Substitutions in a nanobody designed against an archaeal putative phage metallopeptidase domain-containing protein

Target sequence: MVKYVEAEDVCCLINVIVHFLHDNFKHIDLNRIKCFRSIGSKSYAYARIHGLPRIWIKALGIKPMYIVEVLSERYDPLNIEDKIQVLIHELLHIPYRFSGGLRPHGKYVNKKTIHKLYGLFVERGGLEFLLRDKHCI

Starting nanobody, numbered sequentially like the target and not by an antibody scheme: QVQLQESGGGLVQPGGSLRLSCAASGSTGEIKSAGWYRQAPGKQREPVAISPNESMIVYAEPVKGRFTISRDNAQNKVYLQMNSLKPEDTAVYYCWLYLEDEGEGSWGQGTQVTVSS

Predicted starting complex, target first:
Amino acid sequence: MVKYVEAEDVCCLINVIVHFLHDNFKHIDLNRIKCFRSIGSKSYAYARIHGLPRIWIKALGIKPMYIVEVLSERYDPLNIEDKIQVLIHELLHIPYRFSGGLRPHGKYVNKKTIHKLYGLFVERGGLEFLLRDKHCI
Amino acid sequence: QVQLQESGGGLVQPGGSLRLSCAASGSTGEIKSAGWYRQAPGKQREPVAISPNESMIVYAEPVKGRFTISRDNAQNKVYLQMNSLKPEDTAVYYCWLYLEDEGEGSWGQGTQVTVSS
């Protein structure tokens, strides 16, 4: 059975990523991002992003939100640079409307864009900052 | 256009305290993300404390436990309380704010902090 635990380290990284890449992620409401770690998943993915279907938003009377899930067996062994790129990838799935839906891979979600944004994050001092604060690591 | 005004810098002896303030004007949006950065002579500007949202704060290791970032969202102000100051904290301190409905974050002009006996 897959176990889910809150992942403060993941949310810490996401918050730092959005801070340094604020202009690329201005549509992201960090208060509506939740972060979890799954343990015992059989998936080969490093992470997943979960939107919230419109019918659930209506039924519960809540605003759209997202869950970023990292898969412990695949994500935890990654170095910090790869973890950042995995999380940038998941954030790219969030549409500008912050609707609870997800962008597919393609024009907006691809390896070239991930590498570009990662390079910008490093250029702006984000990687150096994270290496000096072990809490997100 | 958003304008940021820093204040509270000055000369202080080692072990002393200063409280920096940063006030935003020219915008009706609330603070989304905030940070304090510093630049010592001959060094690159480096982040000191960031507040990506109201519920999360991340400090650079050299200042952890000594510096505290805080916000007053009603007045669009951000503060940096600096305690137990050391000579290596000597730098120009810059506030950075990203306000709702702005395209980019804005930088203040900087305030000098000098820690010397």
């Amino acid at each position: 059975m897959v176990k889910y635990v809150e992942a403060e380290d993941v949310c810490c990284l996401i918050n730092v990523i959005v801070h340094f890449l604020h202009d690329n992620f201005k549509h992201i409401d960090l208060n509506r991002i939740k972060c979890f770690r799954s343990i015992g998943s059989k998936s080969y993915a490093y992470a997943r992003i979960h939107g919230l279907p419109r019918i659930w938003i209506k039924a519960l009377g809540i605003k759209p939100m997202y869950i970023v899930e990292v898969l412990s067996e695949r994500y935890d062994p990654l170095n910090i640079e790869d973890k950042i790129q995995v999380l940038i990838h998941e954030l790219l799935h969030i549409p500008y409307r912050f609707s609870g839906g997800l962008r597919p891979h393609g024009k907006y979600v691809n390896k070239k864009t991930i590498h570009k944004l990662y390079g910008l994050f490093v250029e702006r001092g984000g990687l150096e900052f994270l290496l000096r604060d072990k809490h997100c690591i | 256009q958003v304008q940021l005004q820093e204040s509270g810098g000055g000369l202080v002896q080692p072990g002393g305290s200063l409280r920096l303030s940063c006030a935003a004007s020219g915008s009706t949006g609330e603070i989304k993300s905030a940070g304090w950065y510093r630049q010592a002579p001959g060094k690159q500007r480096e982040p000191v404390a960031i507040s990506p949202n109201e519920s999360m704060i991340v400090y650079a290791e050299p200042v952890k436990g000594r510096f505290t970032i805080s916000r007053d969202n009603a007045q669009n102000k951000v503060y940096l309380q600096m305690n137990s100051l050391k000579p290596e904290d000597t730098a120009v301190y810059y506030c950075w704010l990203y306000l709702e409905d702005e395209g980019e974050g804005s930088w203040g002009q900087g305030t000098q902090v000098t820690v010397s006996s």

All structures and changes in binding described here are computed predictions, and none has been checked by experiment.

The first variant, with phenylalanine in place of Met56 in CDR2, is expected to be a stronger binder than the starting design. Methionine rests against the target's Cys12 and Asn15, and phenylalanine keeps the same helical partners. The gain may come from a broad, rigid ring covering this surface with less loss of freedom than a flexible chain. This variant becomes the incumbent, the best design so far and the one on which further substitutions are made.

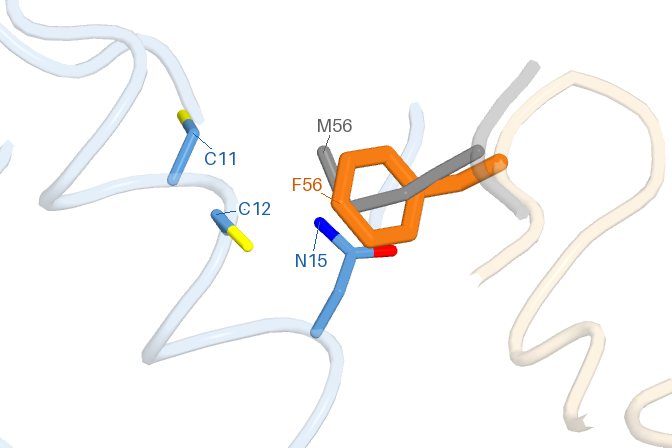
Phenylalanine in place of Met56 beside target Cys11, Cys12 and Asn15, with the old side chain gray, the new one orange and target residues blue. In every panel, a dashed line is a polar contact in that particular model; a bond that most other predictions lack is treated as absent in the text.

Asparagine in place of Ile50, also in CDR2, is predicted to diminish binding sharply. Isoleucine lies against the rings of the target's His19 and Phe129. The variant cannot be placed reliably on the target, so its contacts are unknown, but a polar amide is probably a poor replacement for a hydrocarbon side chain between these rings. Ile50 stays.

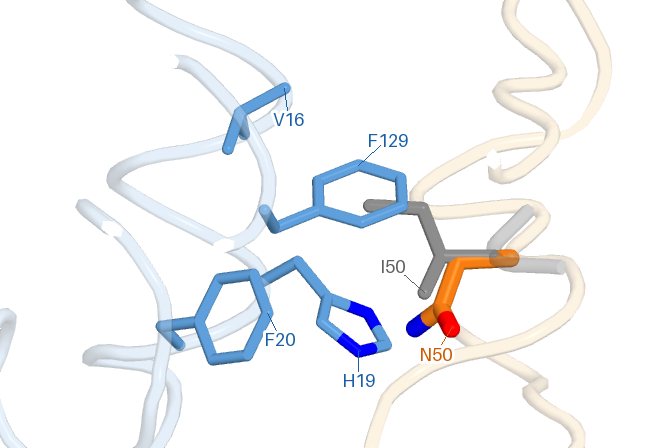
Asparagine in place of Ile50, overlaid on the earlier design's pose, with target Val16, His19, Phe20 and Phe129.

With leucine in place of Val58 in CDR2, the nanobody is predicted to bind much more tightly. Both side chains contact the target's Phe129 and His135. Leucine is one carbon larger and reaches farther from the backbone, so it plausibly fills the space beside these rings more completely. The incumbent now carries Phe56 and Leu58.

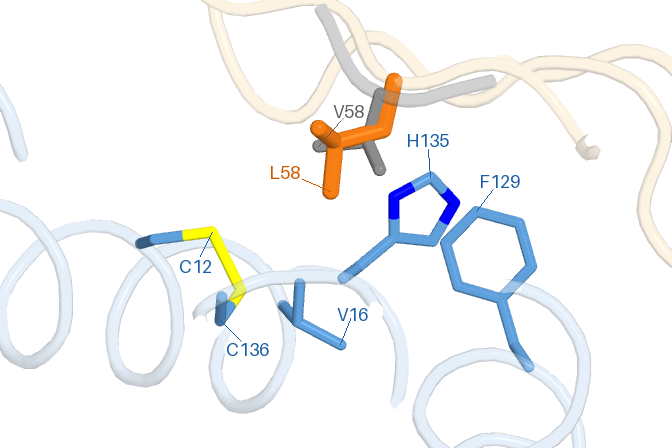
Leucine in place of Val58, with target Cys12, Val16, Phe129, His135 and Cys136.

Threonine in place of Ser55 leaves predicted binding essentially unchanged. Either residue at this CDR2 position only grazes the target's Asn31, and the added methyl group appears to find nothing useful to cover. The incumbent keeps serine.

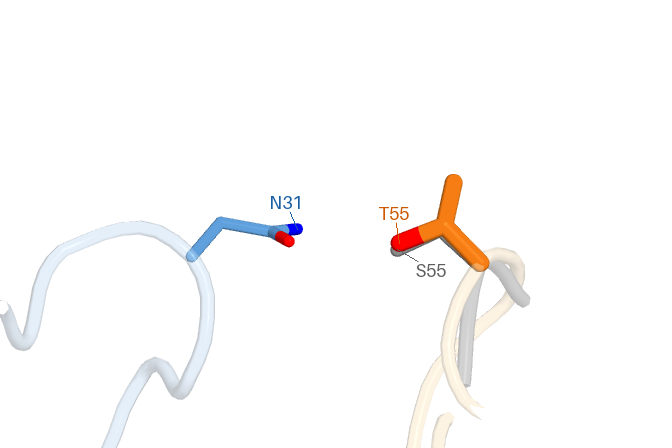
Threonine in place of Ser55, near target Asn31.

Threonine in place of Leu58 is predicted to destabilize the complex severely. It still meets the target's Phe129 and His135, but it is shorter than leucine and brings a hydroxyl group to a site that seems to favor hydrocarbon. Nearby, the binder's Tyr59 loses a backbone hydrogen bond to His135, and its Glu61 loses contact with Asp133. The binder's Ile50 gains contact with target Val16, and its Asn53 shifts a hydrogen bond from target Asn15 to Asn31. Valine, leucine and threonine all touch the same rings, which suggests that quality of fit separates them. Leu58 is retained.

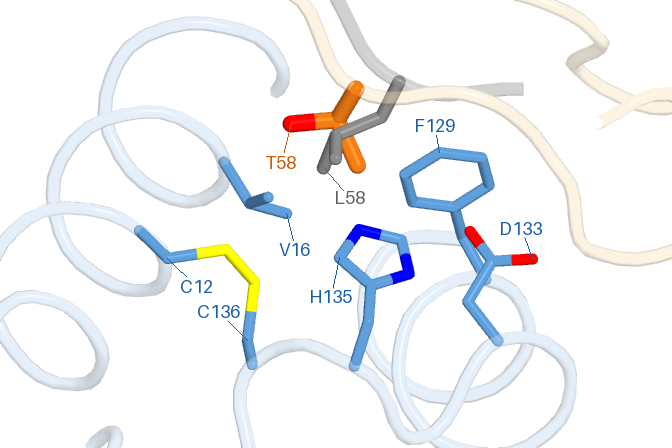
Threonine in place of Leu58, with target Cys12, Val16, Phe129, Asp133, His135 and Cys136.

The variant with lysine in place of Tyr98 in CDR3 is expected to be a weaker binder. Tyrosine lies against the target's His22 and Lys26, whereas lysine keeps only Lys26, an unpromising partner for another positive charge. Hydrogen bonds also disappear from the binder's Lys32 to the backbone of target Lys26, from its Ser33 to His19, and from its Gly105 backbone to His22. A new contact between binder Glu104 and target Asp23 does not make up the difference. The tyrosine ring may help hold this region in register, and it remains in the incumbent.

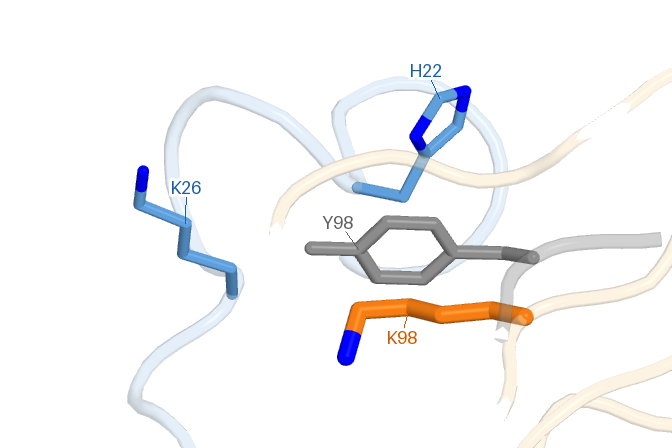
Lysine in place of Tyr98, with target His22 and Lys26.

Aspartate in place of Glu104 in CDR3 is predicted to have little effect on binding. Glutamate only brushes the target's His22. The shorter aspartate forms a hydrogen bond with that histidine, but also sits close to the negative charge of target Asp23. The attraction and the repulsion may roughly cancel, and the substitution is not carried forward.

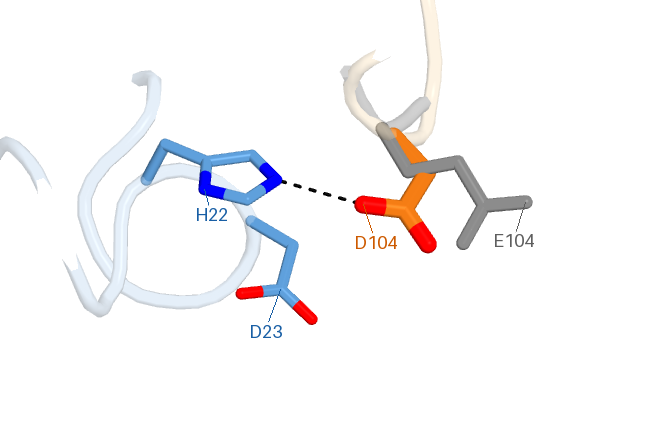
Aspartate in place of Glu104, with target His22 and Asp23.

Proline in place of Asn53 in CDR2 gives a nanobody predicted to bind far more weakly. In the incumbent, asparagine forms a hydrogen bond with the target's Asn15. No dependable arrangement of the complex emerges for the variant. Proline cannot supply that bond, and a second proline directly after the binder's Pro52 may also distort the loop. Asn53 is kept.

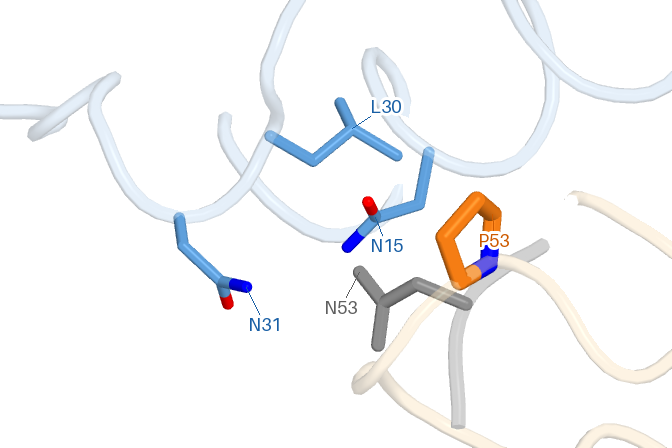
Proline in place of Asn53, with target Asn15, Leu30 and Asn31.

Tryptophan in place of Lys32 in CDR1, together with asparagine in place of Gly105 in CDR3, is predicted to diminish binding greatly. Lys32 forms a hydrogen bond with the backbone of the target's Lys26, a residue the tryptophan hardly reaches. The Gly105 backbone bonds to the target's His22, whereas asparagine makes no consistent contact with the target, perhaps because a side chain hinders the close approach that glycine allows. Either loss could account for the result, and neither substitution is adopted.

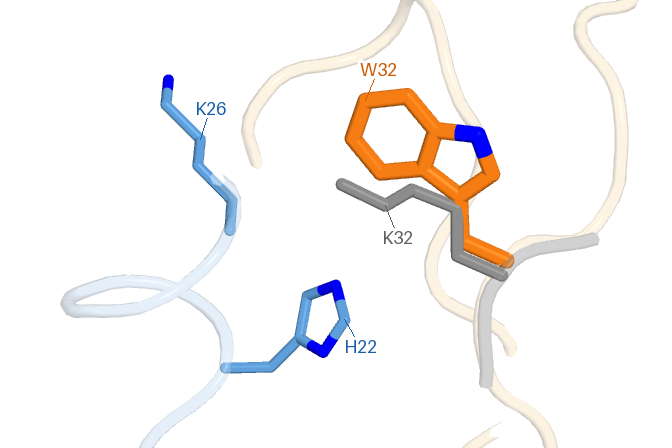
Tryptophan in place of Lys32, with target His22 and Lys26.

With leucine in place of Ala34 in CDR1, the nanobody is expected to bind about as well as the incumbent. Both residues have only marginal contact with the target's His19, so the extra bulk appears to be tolerated without adding to the interface. The incumbent is unchanged.

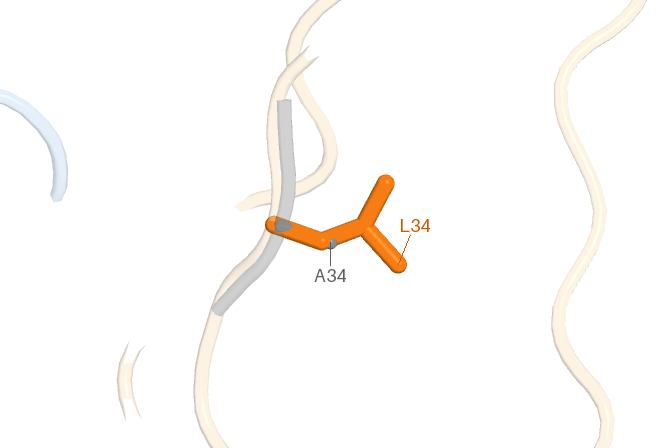
Leucine in place of Ala34, with no target residue close enough to be drawn.

Phenylalanine in place of Pro52 in CDR2 is predicted to destabilize the complex markedly. Proline nestles against the target's Asn15 and His19. Phenylalanine keeps both and adds Val16, but the hydrogen bond from binder Ser33 to His19 is lost. The large ring may crowd this part of the helix, and the loop also gives up proline's rigidity. Touching more of the target evidently does not ensure a better fit, and Pro52 stays.

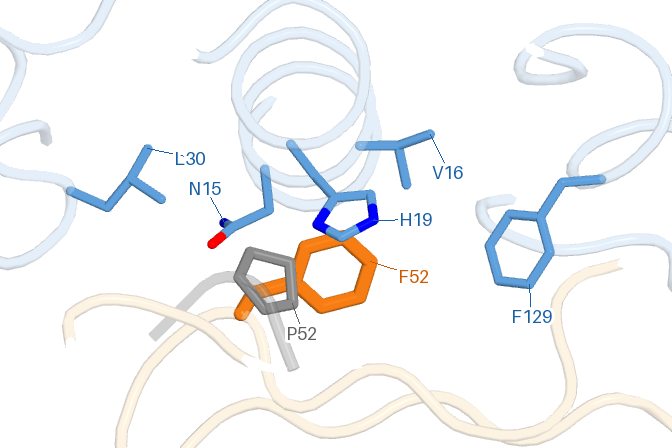
Phenylalanine in place of Pro52, with target Asn15, Val16, His19, Leu30 and Phe129.

Arginine in place of Tyr98 is expected to make the nanobody a weaker binder. It only skims the target's His22 and Lys26, against which tyrosine sits closely. As with lysine, the hydrogen bonds from the binder's Lys32, Ser33 and Gly105 are lost. The shared pattern suggests that a flexible, positively charged side chain near the target's Lys26 cannot stand in for the aromatic ring. Tyrosine is again retained.

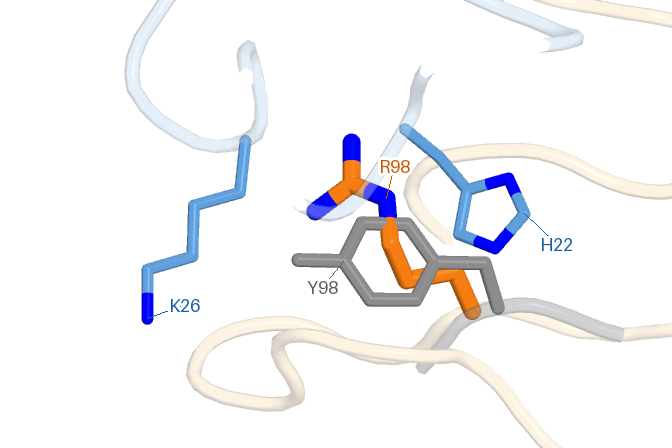
Arginine in place of Tyr98, with target His22 and Lys26.

A variant with isoleucine in place of Phe56 and histidine in place of Gly105 is predicted to bind much more weakly. Isoleucine keeps contact with the target's Asn15 but trades Cys12 for Leu30. Histidine, like asparagine before it, loses the glycine's backbone bond to His22 and finds no stable partner. Binder Ser33 also loses its bond to His19, and binder Asn53 switches from Asn15 to Asn31. Both variants that replace Gly105 fare badly, but each has a second substitution, so the glycine's own contribution is uncertain. The incumbent stands.

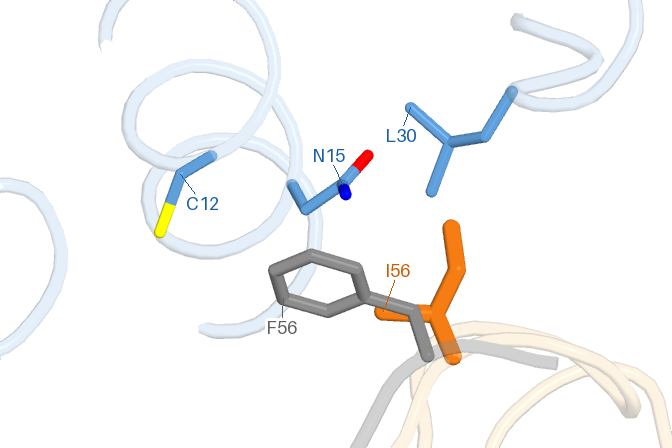
Isoleucine in place of Phe56, with target Cys12, Asn15 and Leu30.

Combining valine in place of Ile50 with arginine in place of Tyr98 is predicted to diminish binding substantially. Valine still contacts the target's His19 and Phe129. Arginine again only skims His22 and Lys26, and the same hydrogen bonds from binder Lys32, Ser33 and Gly105 disappear. Because the decline is larger than with arginine alone, valine probably adds a penalty, perhaps by leaving space that isoleucine fills. Neither substitution is kept.

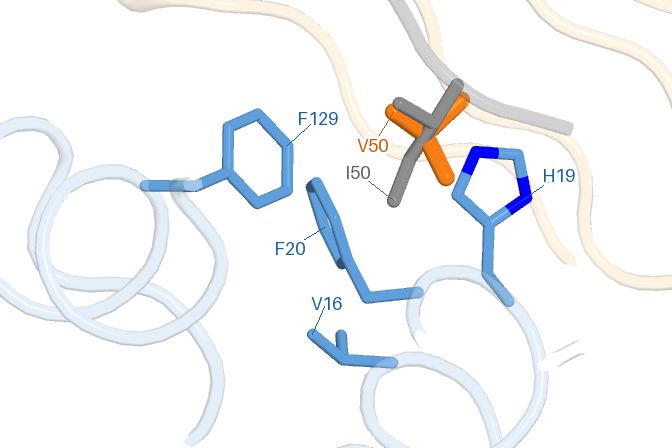
Valine in place of Ile50, with target Val16, His19, Phe20 and Phe129.

Asparagine in place of Ser33 and valine in place of Ala34, both in CDR1, are together predicted to boost binding. Asparagine preserves serine's hydrogen bond to the target's His19, while valine, like alanine, is only just in reach of that residue. Elsewhere, binder Ile50 gains contact with target Val16 and binder Pro52 with Leu30. The binder's Asn53 bonds to Asn31 instead of Asn15, and its Tyr98 loses His22 while keeping Lys26. A small reseating on the helix may be responsible, but the Val16 contact and the Asn53 switch also occur in unfavorable variants, so the contacts do not clearly explain the gain. The credit belongs to the pair, and this variant becomes the incumbent.

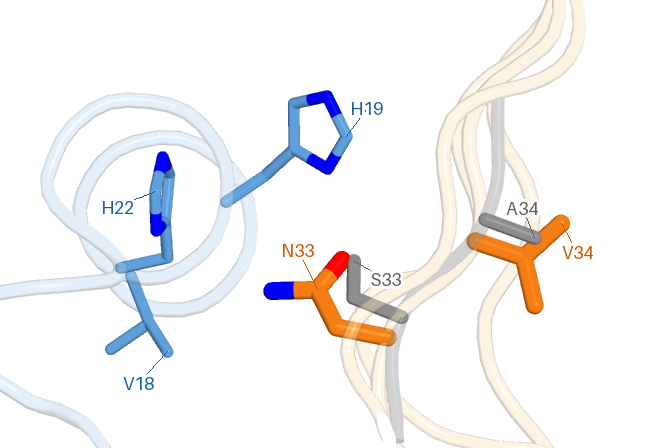
Asparagine in place of Ser33 and valine in place of Ala34, with target Val18, His19 and His22.

The best design overall carries Asn33, Val34, Phe56 and Leu58. It has a confidently modelled interface and is expected to be a much stronger binder than the starting nanobody.

Final sequence: QVQLQESGGGLVQPGGSLRLSCAASGSTGEIKNVGWYRQAPGKQREPVAISPNESFILYAEPVKGRFTISRDNAQNKVYLQMNSLKPEDTAVYYCWLYLEDEGEGSWGQGTQVTVSS

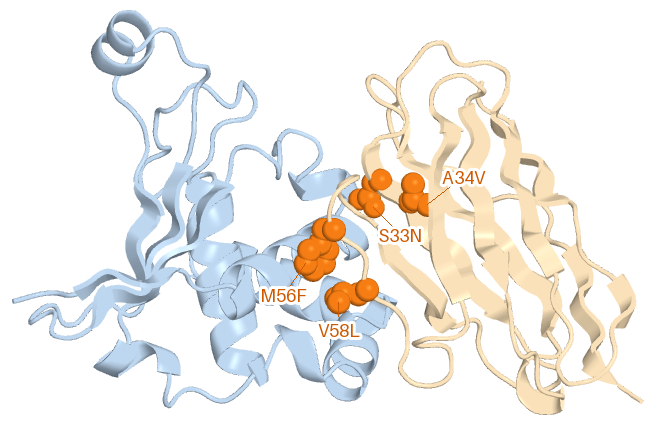
The whole final complex, with the target pale blue, the binder pale orange and the side chains that differ from the start as orange spheres.

The predictions favor a binder that covers the target's helical surface from Cys12 to His22, along with Phe129, using well-fitted nonpolar side chains. On the binder, that means isoleucine at position 50 against Val16, His19 and Phe129, a compact proline at 52, phenylalanine at 56 over Cys12 and Asn15, and leucine at 58 against Cys12 and Phe129. Tyrosine is preferred at 98, beside the target's Lys26. Hydrogen bonds complete the interface, from binder Asn33 and Tyr37 to His19, from binder Asn53 to Asn31, and from the Gly103 backbone to Lys26. Binder Pro47 against Phe20 and Phe129, Trp96 against His19 and His22, and the Glu46 salt bridge to Arg132 also feature in the model, although none of these was varied.

The predictions argue against smaller or polar side chains at binder positions 50 and 58, a bulky ring at 52, proline at 53 and positive charge at 98. Lys32 and Gly105 are best left alone, on the weaker evidence of paired substitutions. The single changes tried at positions 34, 55 and 104, on the fringe of the interface, make little predicted difference.